Mutating an antibody Fv against BlpT

The target is the bacterial protein BlpT: MTDTDPIKRAHTLITDLNKAYQACKQASADDVRFQEQLNSILGFLAKAETVDNRFLIELEKFYQISSLLMGLSALDPDAPTRAAWRAYDRFHFDQVKTKLILNENQRAN

The starting Fv, numbered sequentially along each chain: VH: EVQLVQSGAEVKKPGSSVKVSCKASGGALSSYLTSWVRQAPGQGLEWMGGIFLLLDETNYAQKFQGRVTITADESTSTAYMELSSLRSEDTAVYYCARVGVSDRYKLGTSWGQGTLVTVSS VL: NFMLTQPHSVSESPGKTVTISCTRSSGNIGRYSVYWYQQRPGSAPTTVIYRNDERPSGVPDRFSGSIDSSSNSASLTISGLKTEDEADYYCQSSESILSDQVFGGGTKLTVL

Predicted complex (target, then binder):
């Protein structure tokens, strides 16, 4: 019963995002930055074995950079890319943000 | 709410340098794009450059390339802008501004209170 | 490089509606986010619109933004004008998150 594995789920969602993005990707500097973030996080996920603090921090970094690029830049994602991003955003909140908040609360005790 | 607090006003002679600080009271500095914007008396806003630590990128407006250096110290949550070879036309209020994800669904922005730099002989 | 052109001043009576334009000299305005800032005298700017038409928390819904690709311009619209809306307004855009950011020249709004 590994189908609910957060590592596999993240990998699938970001792979789907990357595939959708290829259809609307352009040559701007922000497109290069976003592609590099996709490549880097997919490489990390391919080697990840546990949902530990490093896993959470690496996905949070990817989310912070990608949210800024999606919100401020000329990426202008098409509807499939926006849908794939929203699917990842939902996963990120449920499985990454909440766990980061819980870990901070436990350390503050 | 994140607050940006800048260093105090300065009076400088032509040819000297000034270094303005911008300290964030909350949130990690690395998570945000920090920009420096100036405003000469009676004039509009002018972008000088910015730093985004998560991408390890620092970029400067072409007008200021070679005179401006933007840095950050993550341990103190403080960004810095240094402008060298000062001229009288560099007299302005210098602002730091910060852009990033402030909540789940919206980009957030914050501006510092401004730092007056006066360049006179 | 490109320029953003705004009217130097606009005026209107309380309760009415004003529109401030921001015209981009080259490149498609619709490809890049447009921001709008309010600056009251003696104060730092504050953001009233980001990403063309979105409001930060605390900004009243009487502030709205729009893009018109045919005129290559953005607009800030303020309805139900109040005397506290009297300020300078600046638009901003760019070609990349870390490239040269360009501000419009600013528009002085007077509420008579």
């Amino acid at each position: 019963m590994t189908d609910t594995d957060p590592i596999k789920r993240a990998h699938t969602l970001i792979t789907d995002l990357n595939k959708a993005y290829q259809a609307c990707k352009q040559a701007s500097a922000d497109d290069v930055r976003f592609q590099e973030q996709l490549n880097s996080i997919l490489g990390f996920l391919a080697k990840a074995e546990t949902v530990d603090n490093r896993f959470l921090i690496e996905l949070e970094k990817f989310y912070q950079i990608s949210s800024l690029l999606m919100g401020l830049s000329a990426l202008d994602p098409d509807a499939p890319t926006r849908a794939a991003w929203r699917a990842y955003d939902r996963f990120h909140f449920d499985q990454v943000k909440t766990k980061l908040i819980l870990n901070e609360n436990q350390r503050a005790n | 709410e994140v607050q940006l607090v800048q260093s105090g006003a300065e009076v400088k002679k032509p040819g000297s340098s000034v270094k303005v600080s911008c300290k964030a009271s909350g949130g990690a500095l690395s998570s945000y794009l920090t920009s420096w914007v100036r405003q000469a008396p009676g004039q509009g806003l002018e972008w000088m450059g910015g730093i985004f630590l998560l991408l390890d990128e620092t970029n400067y407006a072409q007008k200021f390339q070679g005179r401006v250096t933007i840095t950050a110290d993550e341990s103190t949550s403080t960004a810095y802008m240094e402008l060298s070879s000062l001229r009288s036309e560099d007299t302005a209020v210098y602002y730091c501004a910060r852009v990033g994800v402030s909540d789940r669904y919206k980009l957030g922005t914050s501006w510092g209170q401004g730092t007056l730099v006066t360049v006179s002989s | 490089n490109f320029m953003l052109t705004q009217p130097h001043s606009v005026s209107e009576s309380p309760g009415k509606t004003v529109t401030i334009s921001c015209t981009r000299s080259s490149g498609n305005i619709g490809r890049y986010s447009v921001y709008w800032y309010q600056q009251r005298p003696g104060s730092a700017p504050t953001t009233v619109i980001y990403r063309n038409d979105e409001r930060p928390s605390g900004v009243p819904d009487r502030f709205s933004g729009s893009i018109d690709s045919s005129s290559n311009s953005a607009s800030l619209t303020i309805s139900g004008l109040k005397t506290e809306d009297e300020a300078d307004y600046y638009c901003q855009s760019s070609e990349s998150i870390l490239s040269d950011q360009v501000f419009g020249g600013g528009t002085k709004l007077t509420v008579l």

Every structure and binding outcome here is a computational prediction, not a measurement.

Heavy-chain E57D with light-chain R31S is a predicted loss against the starting baseline. Heavy-chain D57 keeps the salt bridge to target R33, but light-chain S31 gives up arginine's hydrogen bonds to target Q26 and the A74 backbone. Serine's short reach is the likelier problem.

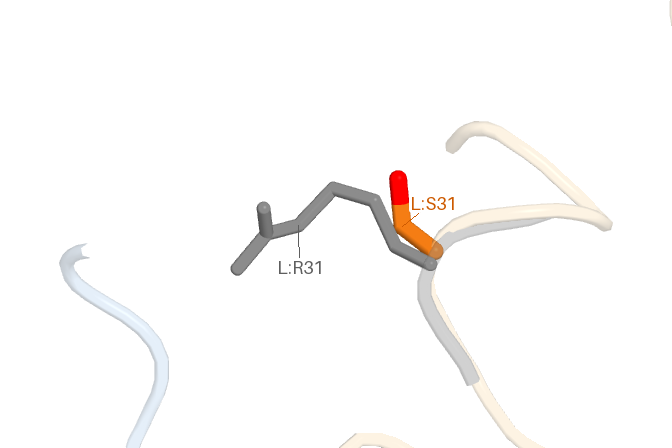
Light-chain R31S, old binder overlaid on the new pose, with the old side chain gray, the new one orange and no target residue (otherwise blue) near enough to draw. These views use one predicted model apiece and draw its polar contacts as dashes; the text counts only contacts that most of the models share.

Light-chain R31G/S33E is expected to hurt. Glycine loses the same arginine bonds, while glutamate drops serine's hydrogen bond to the target G71 backbone and only grazes target L72. Either mutation could be responsible.

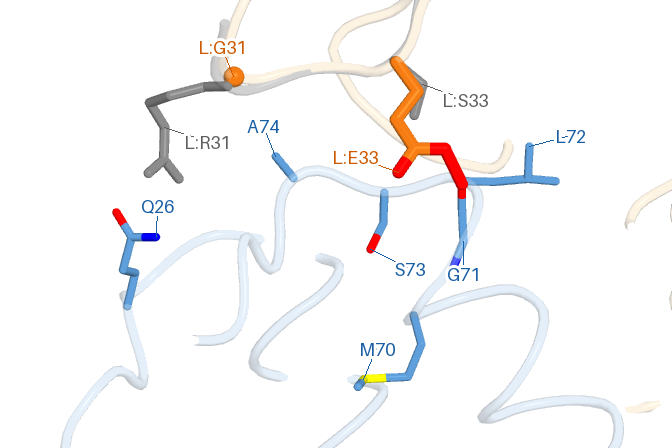
Light-chain R31G/S33E with target Q26, G71, L72 and A74.

Heavy-chain L33W with light-chain I97N is computed to be unfavorable. No reliable pose emerges, so the new contacts are unknown. Light-chain I97 normally rests against target L68, L69 and L72, a greasy patch that probably suits asparagine poorly.

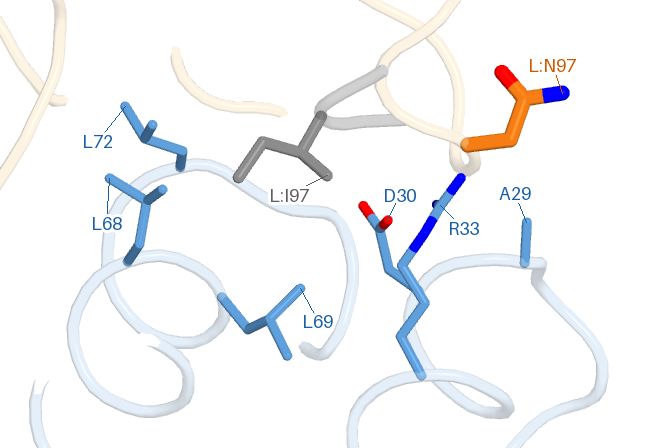
Light-chain I97N overlaid on the earlier pose, with target D30, L68, L69 and L72.

Heavy-chain L55Y/R104K with light-chain Y35F is expected to reduce affinity. The new tyrosine and phenylalanine preserve contact with target I65 and L72, respectively. Lysine, however, largely loses target F93, perhaps because it lacks arginine's flat group to lay against the ring.

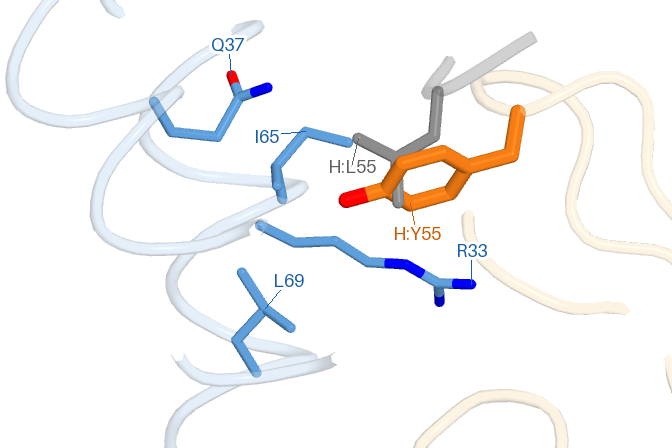
Heavy-chain L55Y with target R33, Q37, I65 and L69.

Heavy-chain R104M/L107S with light-chain R31Y is predicted to destabilize the complex. The replaced residues contact target F93, L72 and Q26, respectively, but the variant's placement is too uncertain to say what goes missing.

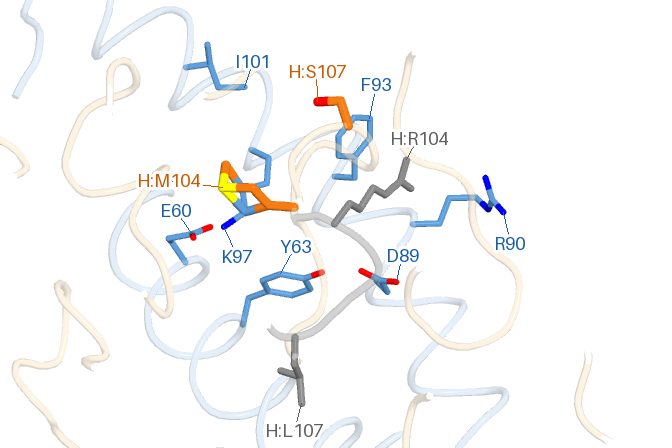
Heavy-chain R104M/L107S with target Y63, D89, F93 and K97.

Heavy-chain R104H/Y105W is a predicted gain and becomes the baseline. Histidine stays against target F93. Where tyrosine has no consistent contact, tryptophan lies against target S67, M70 and W85 and hydrogen-bonds to the S67 backbone, while its own backbone bonds to target Y63. The larger ring plausibly fills unused surface, though neither mutation is tested alone.

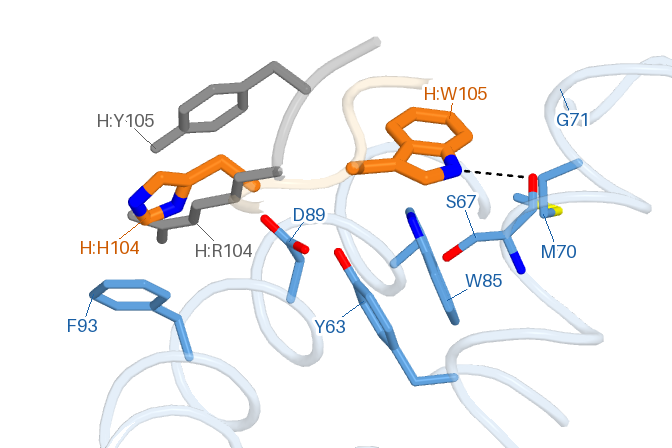
Heavy-chain R104H/Y105W with target Y63, S67, M70, W85 and F93.

Light-chain Y35H/R51Q is computed to be neutral, so it is not kept. Glutamine still meets target G71, but histidine mostly lets go of target L72. Elsewhere, heavy-chain H104 gains a hydrogen bond to target D89 and heavy-chain W105 loses one to target S67, so the changes may cancel.

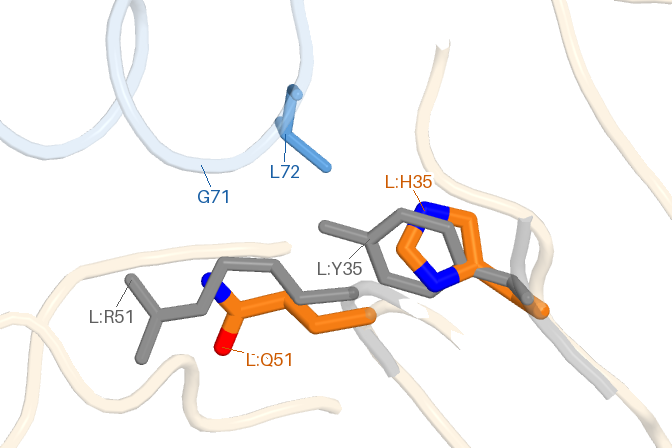
Light-chain Y35H/R51Q with target G71 and L72.

For heavy-chain H104W with light-chain S96K/L98Q, the prediction is a large loss. Tryptophan keeps target F93 and glutamine bonds to target R33, but lysine forfeits serine's hydrogen bonds to target D30 and R33. The Fv also shifts, and heavy-chain W105 loses its bonds to target Y63 and S67, suggesting the added bulk fits poorly.

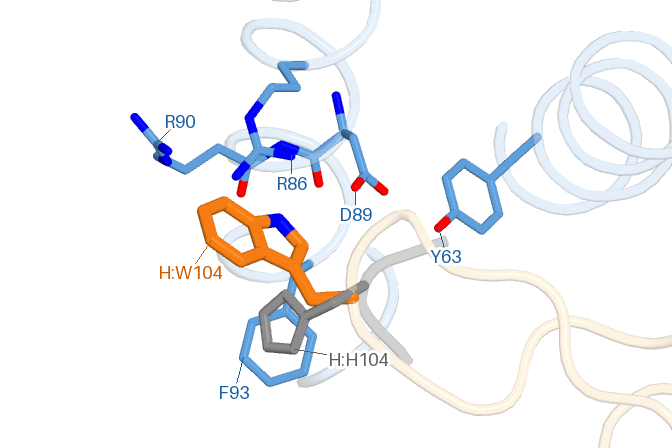
Heavy-chain H104W with target Y63, D89 and F93.

Heavy-chain L107F/T109V is expected to enhance affinity and joins the baseline. Leucine contacts only target L72, whereas phenylalanine spans target S67, L68, G71 and L72. That broader coverage of the helix is the likely benefit. Heavy-chain position 109 makes no lasting contact either way, though an indirect effect is possible.

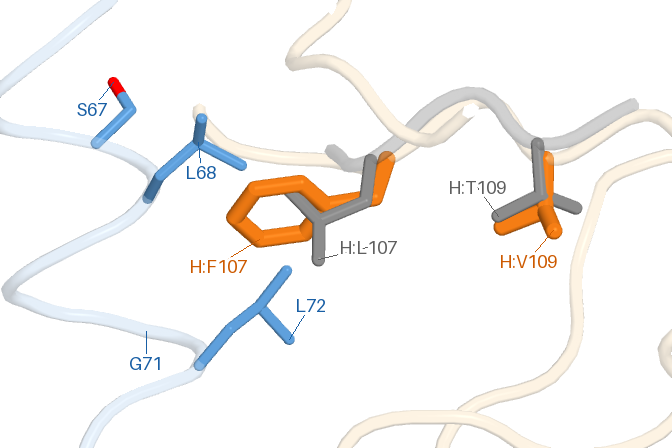
Heavy-chain L107F/T109V with target S67, L68, G71 and L72.

Light-chain R31Y/L98D is computed to be strongly unfavorable. It replaces an arginine bonded to target Q26 and a leucine resting on target R33. Without a trustworthy pose, the cause remains open.

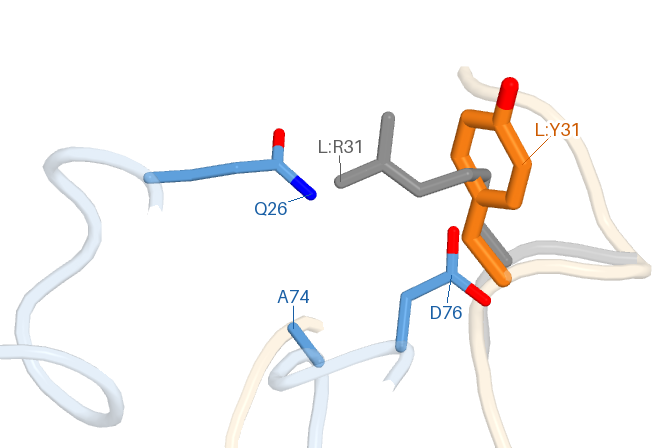
Light-chain R31Y overlaid on the earlier pose, with target Q26, A74 and D76.

Light-chain R31Q/S96H is expected to reduce affinity sharply. The hydrogen bonds from these positions to target Q26, D30 and R33 all disappear. Both replacements are polar, so length and geometry seem to matter beyond polarity alone.

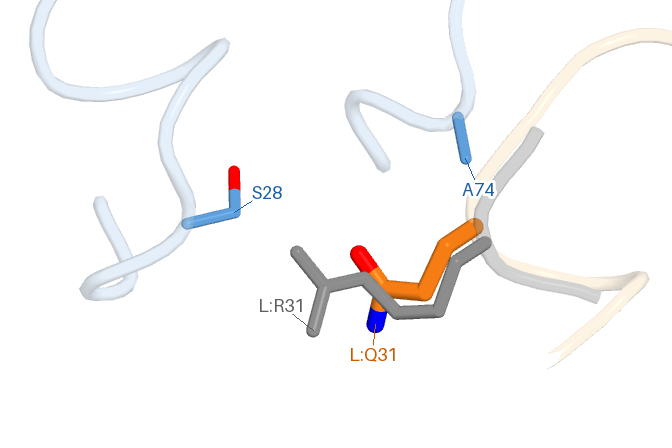
Light-chain R31Q, old binder overlaid on the new pose, with target S28 and A74.

Heavy-chain S30R/G108I with light-chain I97L is predicted to stabilize the complex, and all three carry forward. Leucine keeps the bond from its backbone to target D30 and the contact with target L72, while trading target S73 for L68 and L69. Its different branching may fit this leucine cluster better, even though light-chain S96 loses its bond to target D30. Neither heavy-chain position steadily touches the target, but they could contribute indirectly.

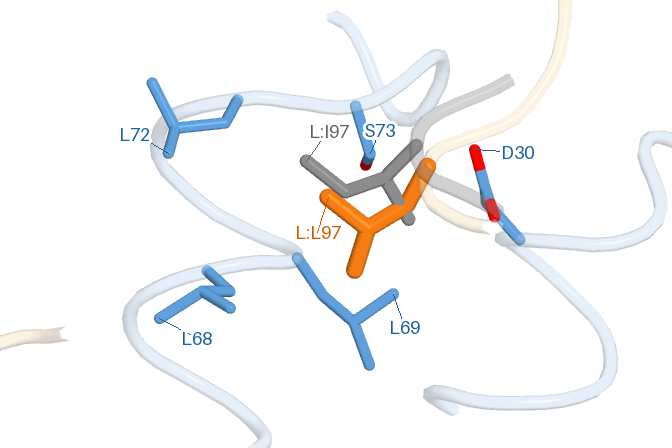
Light-chain I97L with target D30, L68, L69, L72 and S73.

Heavy-chain V101F with light-chain Y32M/R51T is expected to hurt badly. Valine touches target Y63, Q64 and S67, while phenylalanine retains only S67, and heavy-chain W105 and F107 lose contacts too. The ring may crowd its own loop. Methionine keeps target A74 and threonine moves from target G71 to L72, so the light-chain mutations may also play a part.

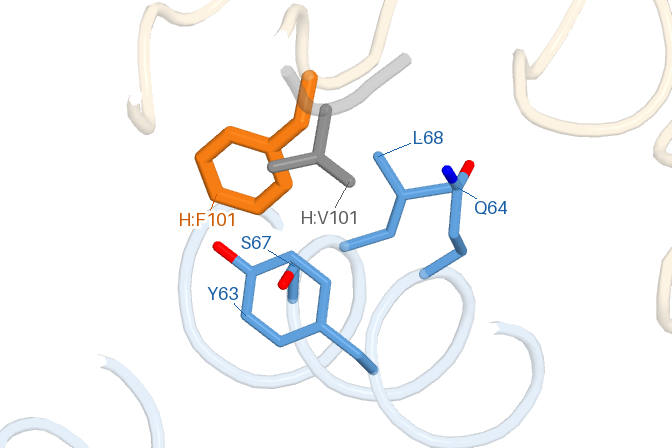
Heavy-chain V101F with target Y63, Q64, S67 and L68.

Heavy-chain W105Y/F107L, restoring both original residues, gives a large predicted loss. Tyrosine now reaches target S67, M70 and W85 and bonds to the target backbone, but lacks tryptophan's contacts with target R86 and D89. Leucine retreats to target L72 alone. This supports the value of the two larger side chains as a pair.

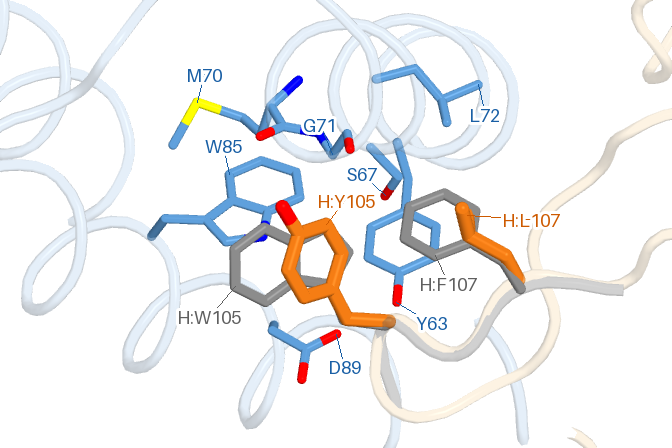
Heavy-chain W105Y/F107L with target S67, M70, L72, W85 and D89.

Heavy-chain V101L with light-chain R31G is predicted to destabilize the complex severely. Leucine, like phenylalanine at this position, holds only target S67, and heavy-chain W105 loses its bonds to target Y63 and S67. Glycine again removes the bonds to target Q26 and A74, so both mutations may carry a cost.

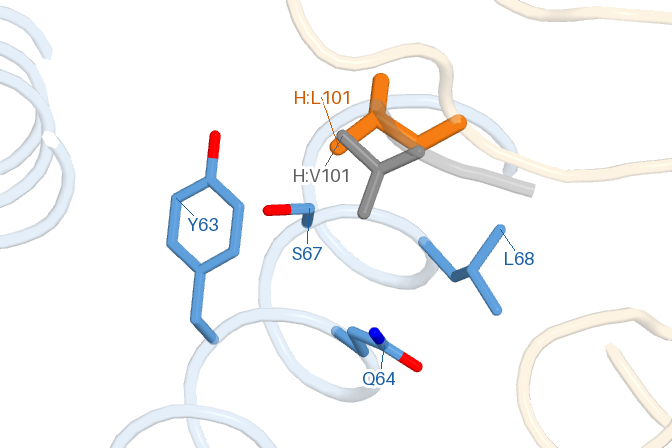
Heavy-chain V101L with target Y63, Q64, S67 and L68.

Heavy-chain D103E/H104R comes out as a predicted loss. Both residues still touch target F93, and arginine adds a salt bridge to target D89, but glutamate loses aspartate's bridge to target K97. Heavy-chain W105 also sheds contacts, and the new charge pair apparently cannot compensate.

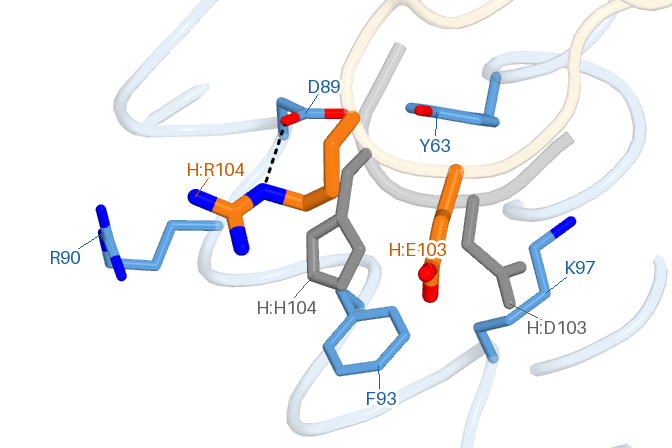
Heavy-chain D103E/H104R with target D89, F93 and K97.

The best design carries heavy-chain S30R/R104H/Y105W/L107F/G108I/T109V and light-chain I97L. It has a confidently modelled interface and is a large predicted gain over the start: VH: EVQLVQSGAEVKKPGSSVKVSCKASGGALRSYLTSWVRQAPGQGLEWMGGIFLLLDETNYAQKFQGRVTITADESTSTAYMELSSLRSEDTAVYYCARVGVSDHWKFIVSWGQGTLVTVSS VL: NFMLTQPHSVSESPGKTVTISCTRSSGNIGRYSVYWYQQRPGSAPTTVIYRNDERPSGVPDRFSGSIDSSSNSASLTISGLKTEDEADYYCQSSESLLSDQVFGGGTKLTVL

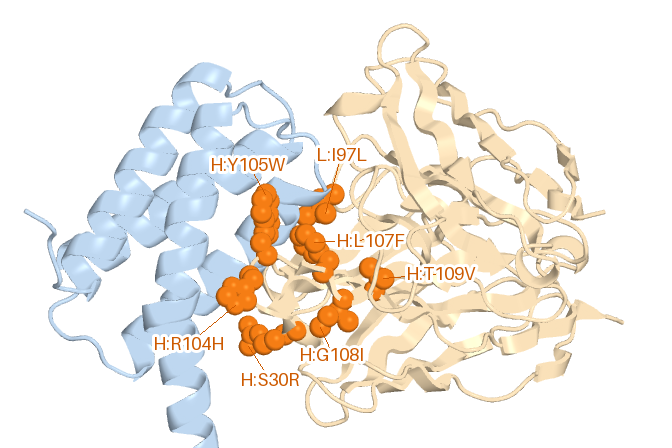
The final complex, with the target pale blue, the binder pale orange and the side chains that differ from the start as orange spheres.

Against BlpT, the predictions favor broad hydrophobic coverage of the helical surface from target Y63 to L72. That means tryptophan at heavy-chain 105 reaching target M70 and W85, phenylalanine at heavy-chain 107 over target L68 and L72, and leucine at light-chain 97 in the neighboring leucine cluster. Heavy-chain F52, L54 and L55 cover target I65 in both the starting and final designs.

Around that core, they favor compact valine at heavy-chain 101, aspartate at heavy-chain 103 for target K97, histidine at heavy-chain 104 against target F93, small serine at light-chain 96, and arginine at light-chain 31 for target Q26 and A74. Every variant replacing that arginine is expected to hurt, as is every one enlarging heavy-chain V101 or light-chain S96. Those are the changes to avoid, bearing in mind that each is seen only alongside other mutations.